Client: The target is cis-3-chloroacrylic acid dehalogenase from Mycobacteriaceae.

Target sequence: MPVYQCYSPRGLLTVSAKSKIAQEMTTMYCDATGAPAAWVKVLFHELTVGDCFVAGRPATQSLILGSTRQGRSLETRQAMLRELAQIWTRNSGQPEADLWISIAEVDPTNVMDSGLFIPESGHEHEWFEQNRARLADLGIAV

Starting minibinder sequence: SVDMGAARRESQRLVKEAQKIFKEFEKIMKKYGGKMSKKELKKNKKDYKKKMQPLYSKIFDMW

In silico complex, binder last:
């Protein structure tokens, strides 16, 4: 259920680089968690002069504000952080020194995606049967 | 170290097993569902749910 909000200086990333970053972030999350690709959203926001400050001074830094459901192990969360840094640096040319990354843990009961809440524990079967057609439209065939 | 693909492979295995059970149930209901008594329909749906619920629970614990 992650959203990756990527803030970068204008001109750092081409449309092609954004596409590669989004694909690699999606693959990384699916590999690390087993979640379907449809759960992953990636947004890009470009920063211009006056939009970014570090230590109270103008700066040209990138930020990745990510999320994951609660309950991922520390090992998994830190592996995801390392992979996000590698994905960004190899596709942007920006060094890690200019990159800030966080992963916020999310209570999945506070999320609605495509009009769906998560199933209640013990009621997953009814949930899948009720939503089978919609899930298939999202590329989730169970 | 960490095998970054292990969770994806396990999720795919569970999903494939769930799909297999669903398709088998779908075949049974398509071929025989209109010929079953109310009691037989209830039993078939109960047996299907009994097989599927543990798989769906495991899948959502990962997702």
């Amino acid at each position: 259920m992650p959203v990756y909000q990527c803030y970068s200086p204008r001109g750092l990333l081409t449309v092609s680089a954004k596409s590669k970053i989004a694909q690699e972030m999606t693959t990384m999350y699916c590999d690390a968690t087993g979640a379907p690709a449809a759960w992953v959203k990636v947004l890009f926001h470009e920063l211009t002069v006056g939009d970014c400050f570090v230590a109270g001074r103008p700066a040209t830094q990138s930020l990745i504000l990510g999320s994951t459901r609660q309950g991922r192990s520390l090992e998994t969360r830190q592996a995801m952080l390392r992979e996000l840094a590698q994905i960004w640096t190899r596709n942007s040319g920006q060094p890690e020194a200019d990159l800030w990354i966080s992963i916020a843990e999310v209570d999945p009961t506070n999320v609605m995606d495509s009009g769906l809440f998560i199933p209640e524990s013990g009621h997953e079967h009814e949930w899948f049967e009720q939503n089978r057609a919609r899930l298939a439209d999202l590329g989730i065939a169970v | 170290s960490v095998d970054m693909g292990a969770a994806r492979r396990e999720s795919q295995r569970l999903v494939k097993e769930a799909q297999k059970i669903f398709k088998e149930f779908e075949k049974i209901m398509k071929k025989y569902g209109g010929k079953m008594s109310k009691k037989e329909l209830k039993k078939n749906k109960k047996d299907y749910k009994k097989k599927m619920q543990p798989l769906y629970s495991k899948i959502f614990d990962m997702w």

Consultant: Every structure and outcome discussed here is a computed prediction, not a measurement.

Client: What does Phe22Arg in the binder's first helix do?

Consultant: It ranks better and becomes the incumbent. Phe22 rests against the target's Arg132. Arginine keeps that contact and adds a hydrogen bond to the backbone of the target's Val142, which plausibly outweighs bringing two positive charges together.

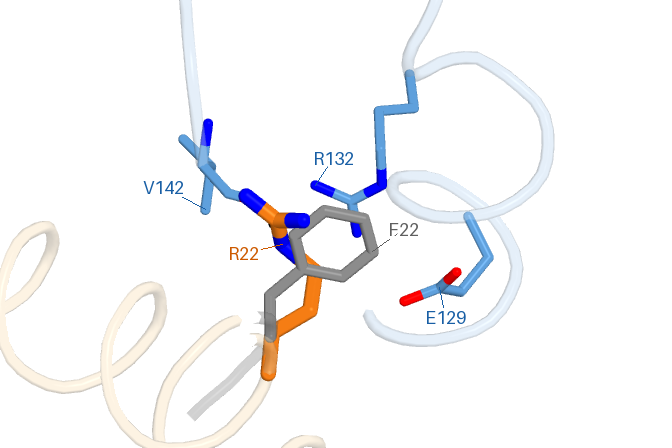
Phe22Arg near target Glu129, Arg132 and Val142, with the old side chain gray, the new one orange and target residues blue. These views use one predicted model apiece and draw its polar contacts as dashes; only those that persist from model to model count as bonds in the text.

Client: How about Ser11Thr, Met52Ser and Met62Leu together?

Consultant: Predicted binding is improved, and all three are carried forward. In the second helix, Ser52 hydrogen-bonds to the target's His125, which methionine only leaned on. Thr11 stays against target Gly34 but loses serine's hydrogen bond, while Leu62 preserves a backbone bond to target Arg72. No single change can be credited.

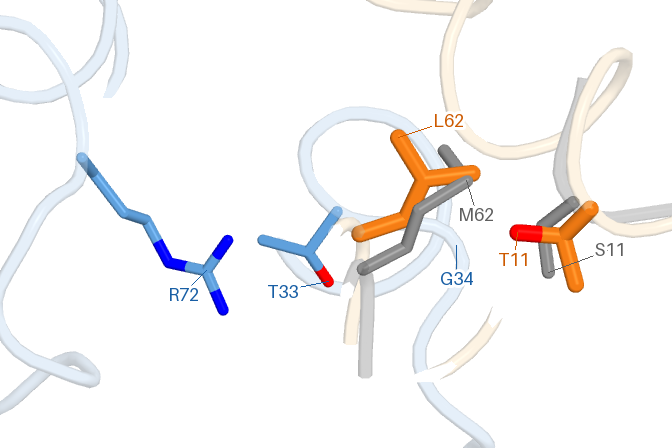
Met62Leu and Ser11Thr, with target Thr33, Gly34 and Arg72.

Client: And Asp61Ser, near the end of the second helix?

Consultant: It ranks about level, so the incumbent stays. Asp61 hydrogen-bonds through its backbone to the target's Arg69, whereas serine only grazes that residue. Neither the bond nor the negative charge seems essential.

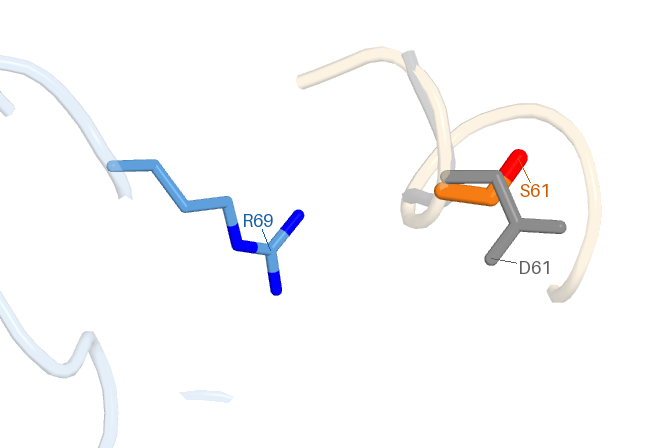
Asp61Ser beside target Arg69.

Client: What happens with Gly5Ala, Ala7Gln and Arg22Met?

Consultant: This mutant comes out far behind in the prediction, with no reliable placement on the target. In the incumbent, Gly5 skims the target's Asp31 and Ala7 sits against its Thr33. Glutamine might crowd that spot, and methionine cannot make arginine's side-chain hydrogen bond, but these effects cannot be separated.

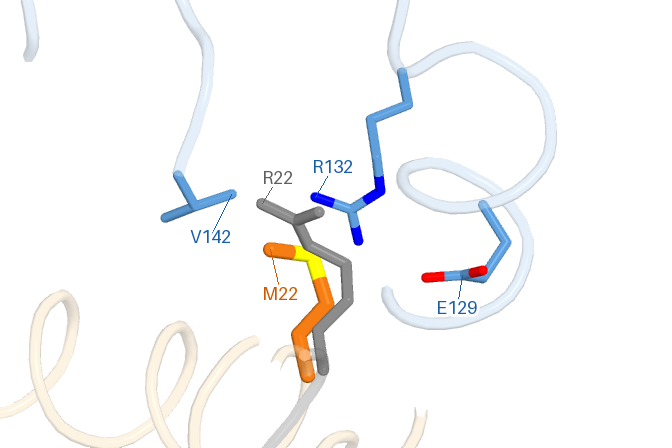
Arg22Met, with target Glu129, Arg132 and Val142.

Client: What about Met4Lys, Arg8Asn and Arg22Val?

Consultant: They rank far worse. Lys4, in the opening loop, gains a salt bridge to the target's Glu83 but gives up methionine's contacts with Met28, Ala32 and Ala79. Asn8 loses the salt bridge to target Asp31, and Val22 the bond to target Val142. The new charge pair apparently cannot repay the combined losses.

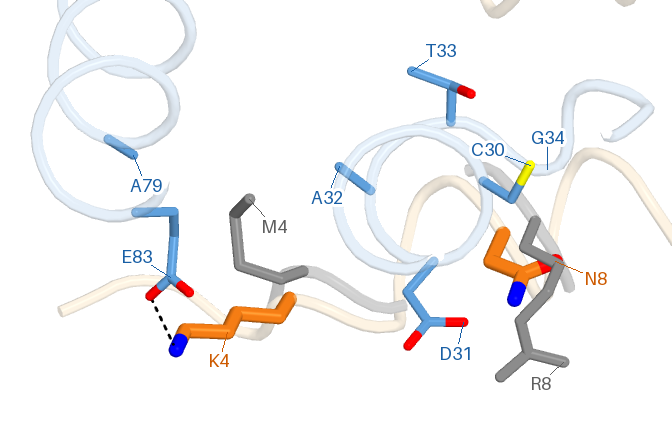
Met4Lys and Arg8Asn, with target Cys30 through Gly34, Ala79 and Glu83.

Client: Does Gln19Asn in the first helix make a difference?

Consultant: Predicted binding is essentially unchanged, and Gln19 stays. Glutamine hydrogen-bonds to the backbone of the target's Ala141 and lies against Val142. The shorter asparagine merely brushes Val142, suggesting that these contacts contribute little.

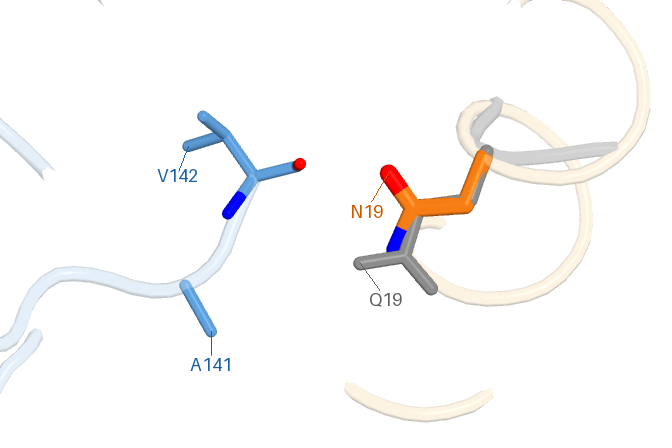
Gln19Asn beside target Ala141 and Val142.

Client: And Lys49His in the second helix?

Consultant: It roughly ties with the incumbent and is not adopted. Both side chains touch the target's His125, and histidine replaces the salt bridge to target Glu126 with a hydrogen bond. A polar partner may be enough here.

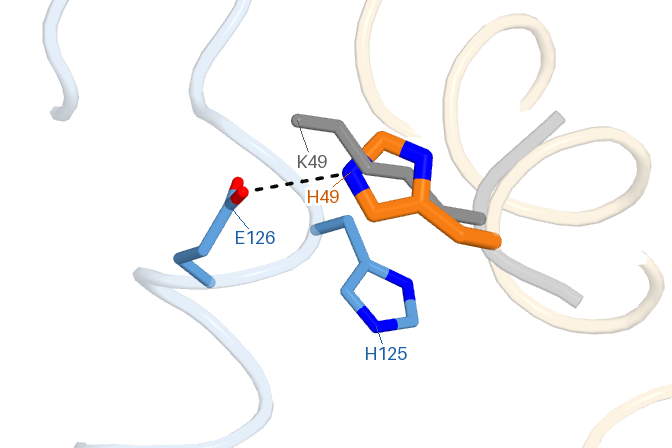
Lys49His with target His125 and Glu126.

Client: How does Ala6Lys fare?

Consultant: The ranking hardly moves, so Ala6 remains. At this first-helix position, either residue makes only glancing contact with the target's Asp31, and lysine forms no salt bridge to it.

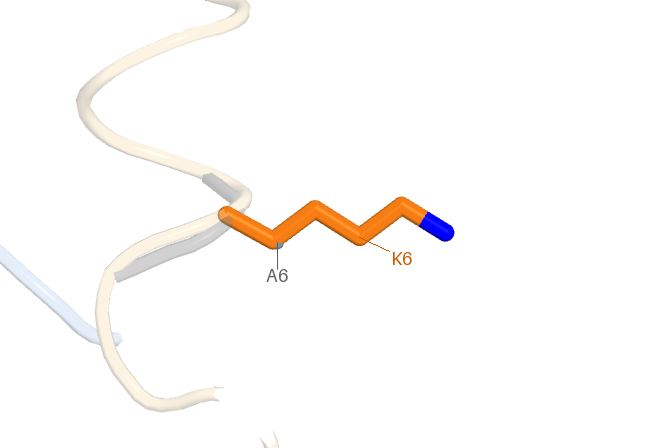
Ala6Lys, with no target residue close enough to be drawn.

Client: What do Gly5Met, Tyr48His and Trp63Phe do together?

Consultant: The mutant is predicted to bind far worse, and its position on the target is uncertain. The incumbent's Tyr48 lies against target His125 and hydrogen-bonds to Glu129. Its terminal Trp63 nestles among target Gly34, Ala35, Pro36, Trp39 and Phe128. Smaller rings could weaken both sites, though Met5 may also contribute.

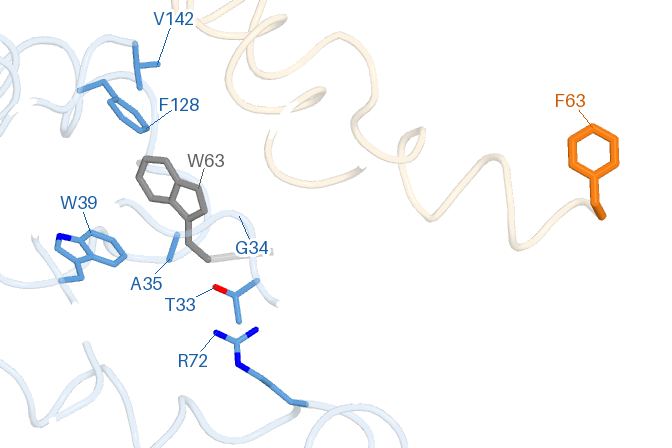
Trp63Phe laid onto the earlier design's pose, with target Thr33, Gly34, Ala35, Trp39, Arg72, Phe128 and Val142.

Client: What about Ser1Thr, Arg8Phe and Lys49Met?

Consultant: Predicted binding is sharply reduced, and no dependable arrangement emerges. Ser1 has no lasting target contact, but Arg8 and Lys49 form salt bridges with the target's Asp31 and Glu126. Their nonpolar replacements can neither pair with nor hydrogen-bond to those acids through their side chains, a plausible cause that this mutant does not isolate.

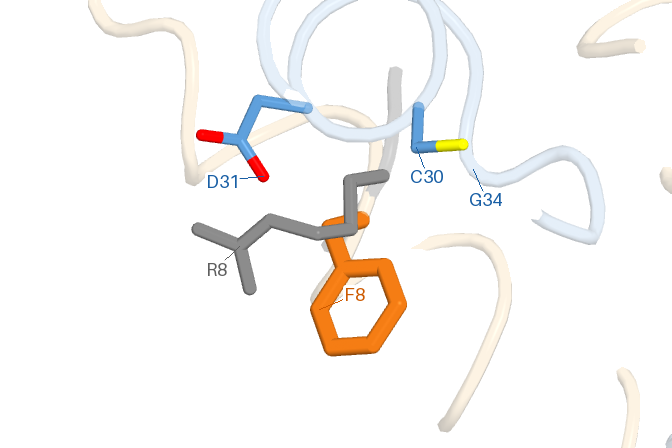
Arg8Phe with target Cys30, Asp31 and Gly34.

Client: And Leu62Ile?

Consultant: It comes out about even, so leucine is retained. Isoleucine keeps the backbone hydrogen bond to the target's Arg72 and adds one to Arg69. These bonds use the binder's main chain, which may explain why either side chain serves.

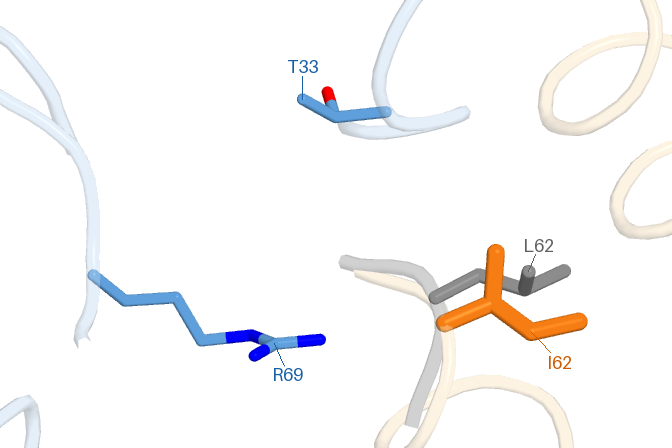
Leu62Ile near target Thr33 and Arg69.

Client: How do Ala7Val, Gln19Ser and Tyr56Lys fare?

Consultant: They fall far behind in the prediction. In the second helix, Tyr56 fits against target Glu124, His125, Phe128 and Val142 and hydrogen-bonds to Arg132. Lysine keeps the packing partners and pairs with Glu129, but replaces the Arg132 bond with a nearby like charge. Ser19 still bonds to target Ala141, and Val7 adds contact with target Ala32, while the binder's Arg8 loses its salt bridge. The damage could come from either helix.

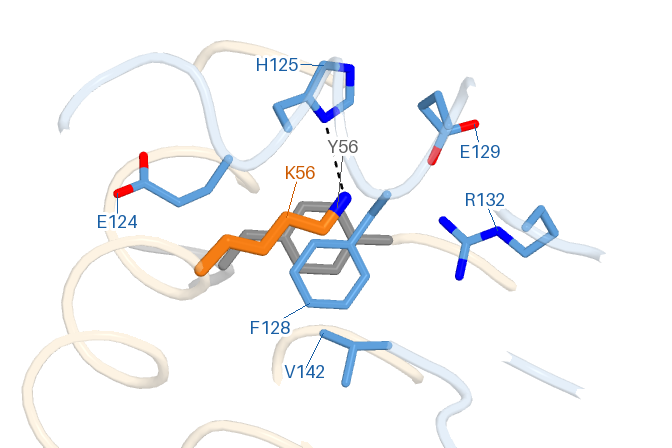
Tyr56Lys with target Glu124, His125, Phe128, Glu129, Arg132 and Val142.

Client: What does Tyr48Gln do alone?

Consultant: It ranks far worse, and the binder has no convincing predicted placement. Tyrosine lies against the target's His125 and Glu129 and hydrogen-bonds to the latter. Glutamine can also form hydrogen bonds, so the ring's breadth and reach probably matter, which would fit the earlier mutant containing His48.

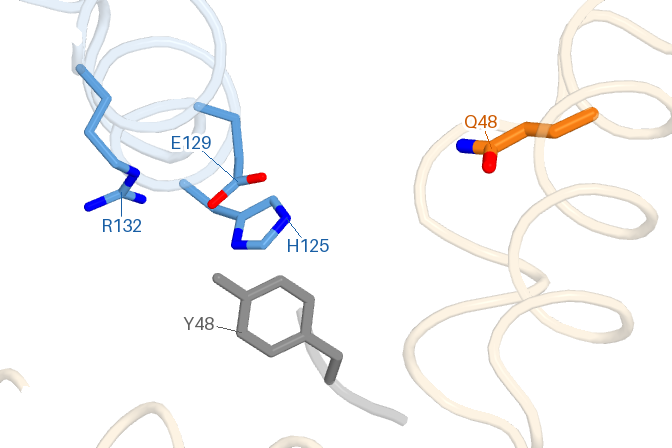
Tyr48Gln laid onto the earlier design's pose, with target His125, Glu129 and Arg132.

Client: And Trp63Leu alone?

Consultant: Predicted binding is greatly reduced, leaving the geometry of the complex in doubt. Tryptophan spreads across a largely nonpolar part of the target and hydrogen-bonds to the backbone of its Gly34. Leucine is hydrophobic but smaller and, like the phenylalanine tried earlier, has no side-chain donor. Size, that bond or both may be needed.

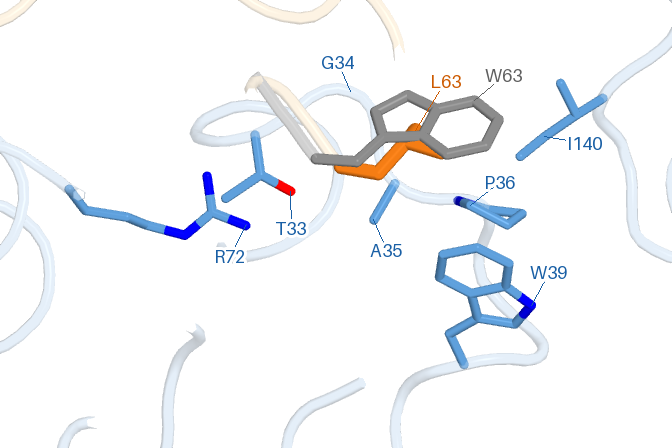
Trp63Leu with target Thr33 through Pro36, Trp39, Arg72 and Ile140.

Client: What about Phe60Met in the second helix?

Consultant: It comes out ahead in the prediction and becomes the incumbent. Phenylalanine touches the target's Trp39, Pro119, Trp127 and Phe128. Methionine keeps Pro119 and Phe128, leaves the tryptophans and reaches Glu124, while the binder's Leu62 gains a backbone bond to target Arg69. A flexible chain may fit more easily, though the contacts do not clearly explain the gain.

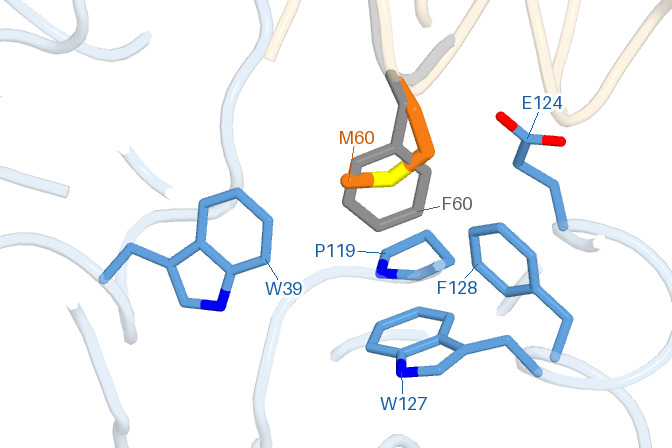
Phe60Met with target Trp39, Pro119, Glu124, Trp127 and Phe128.

Client: How about Val2Thr, Gly5Asp and Thr11Val?

Consultant: That mutant ranks far worse. Thr2 loses valine's contacts with the target's Glu75 and Ala79, Asp5 finds no stable partner, and Val11 still rests on target Gly34. The binder's Met4 and Ala7 also lose contacts, and its Asp3 approaches the like-charged target Glu75. The opening segment seems to be dislodged, though no one change can be blamed.

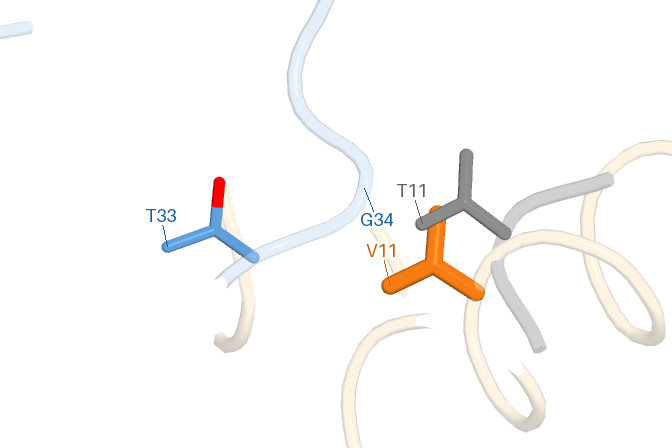
Thr11Val beside target Thr33 and Gly34.

Client: Which design is best overall?

Consultant: The one combining Ser11Thr, Phe22Arg, Met52Ser, Phe60Met and Met62Leu. It ranks far better than the start, and its interface is predicted with confidence.

Final sequence: SVDMGAARRETQRLVKEAQKIRKEFEKIMKKYGGKMSKKELKKNKKDYKKKSQPLYSKIMDLW

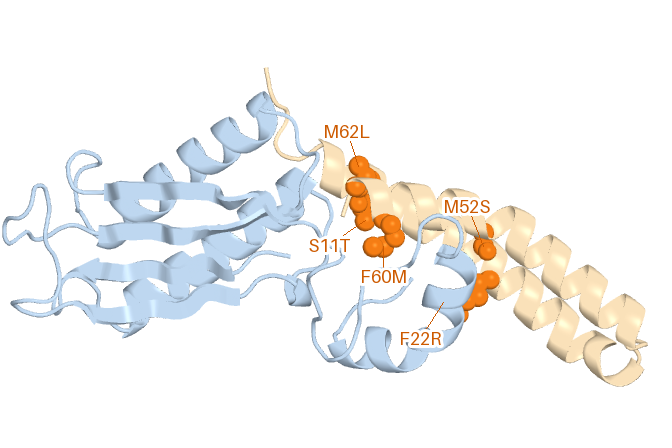
The whole final complex, with the target pale blue, the binder pale orange and side chains that differ from the start as orange spheres.

Client: What does this target want from a binder?

Consultant: The predictions most clearly favor two large aromatics that also form hydrogen bonds: Tyr48 against the target's His125 and Glu129, and Trp63 among its Gly34, Pro36, Trp39 and Phe128. They also prefer arginine to phenylalanine at binder position 22, reaching the target's Val142 backbone, and methionine to phenylalanine at 60.

Less certainly, since the evidence comes from combined changes, they favor nonpolar Val2 and Met4, a small residue at 7, Arg8 paired with target Asp31, Ser52 bonded to target His125, and Tyr56 bonded to target Arg132. Binder positions 6, 19, 49, 61 and 62 tolerate the alternatives tried singly.

The predictions argue against shrinking the aromatics at 48 and 63 and, more tentatively, against removing the positive charge at 8 or trading the packing residues at 4 and 56 for lysine, even when a new salt bridge forms.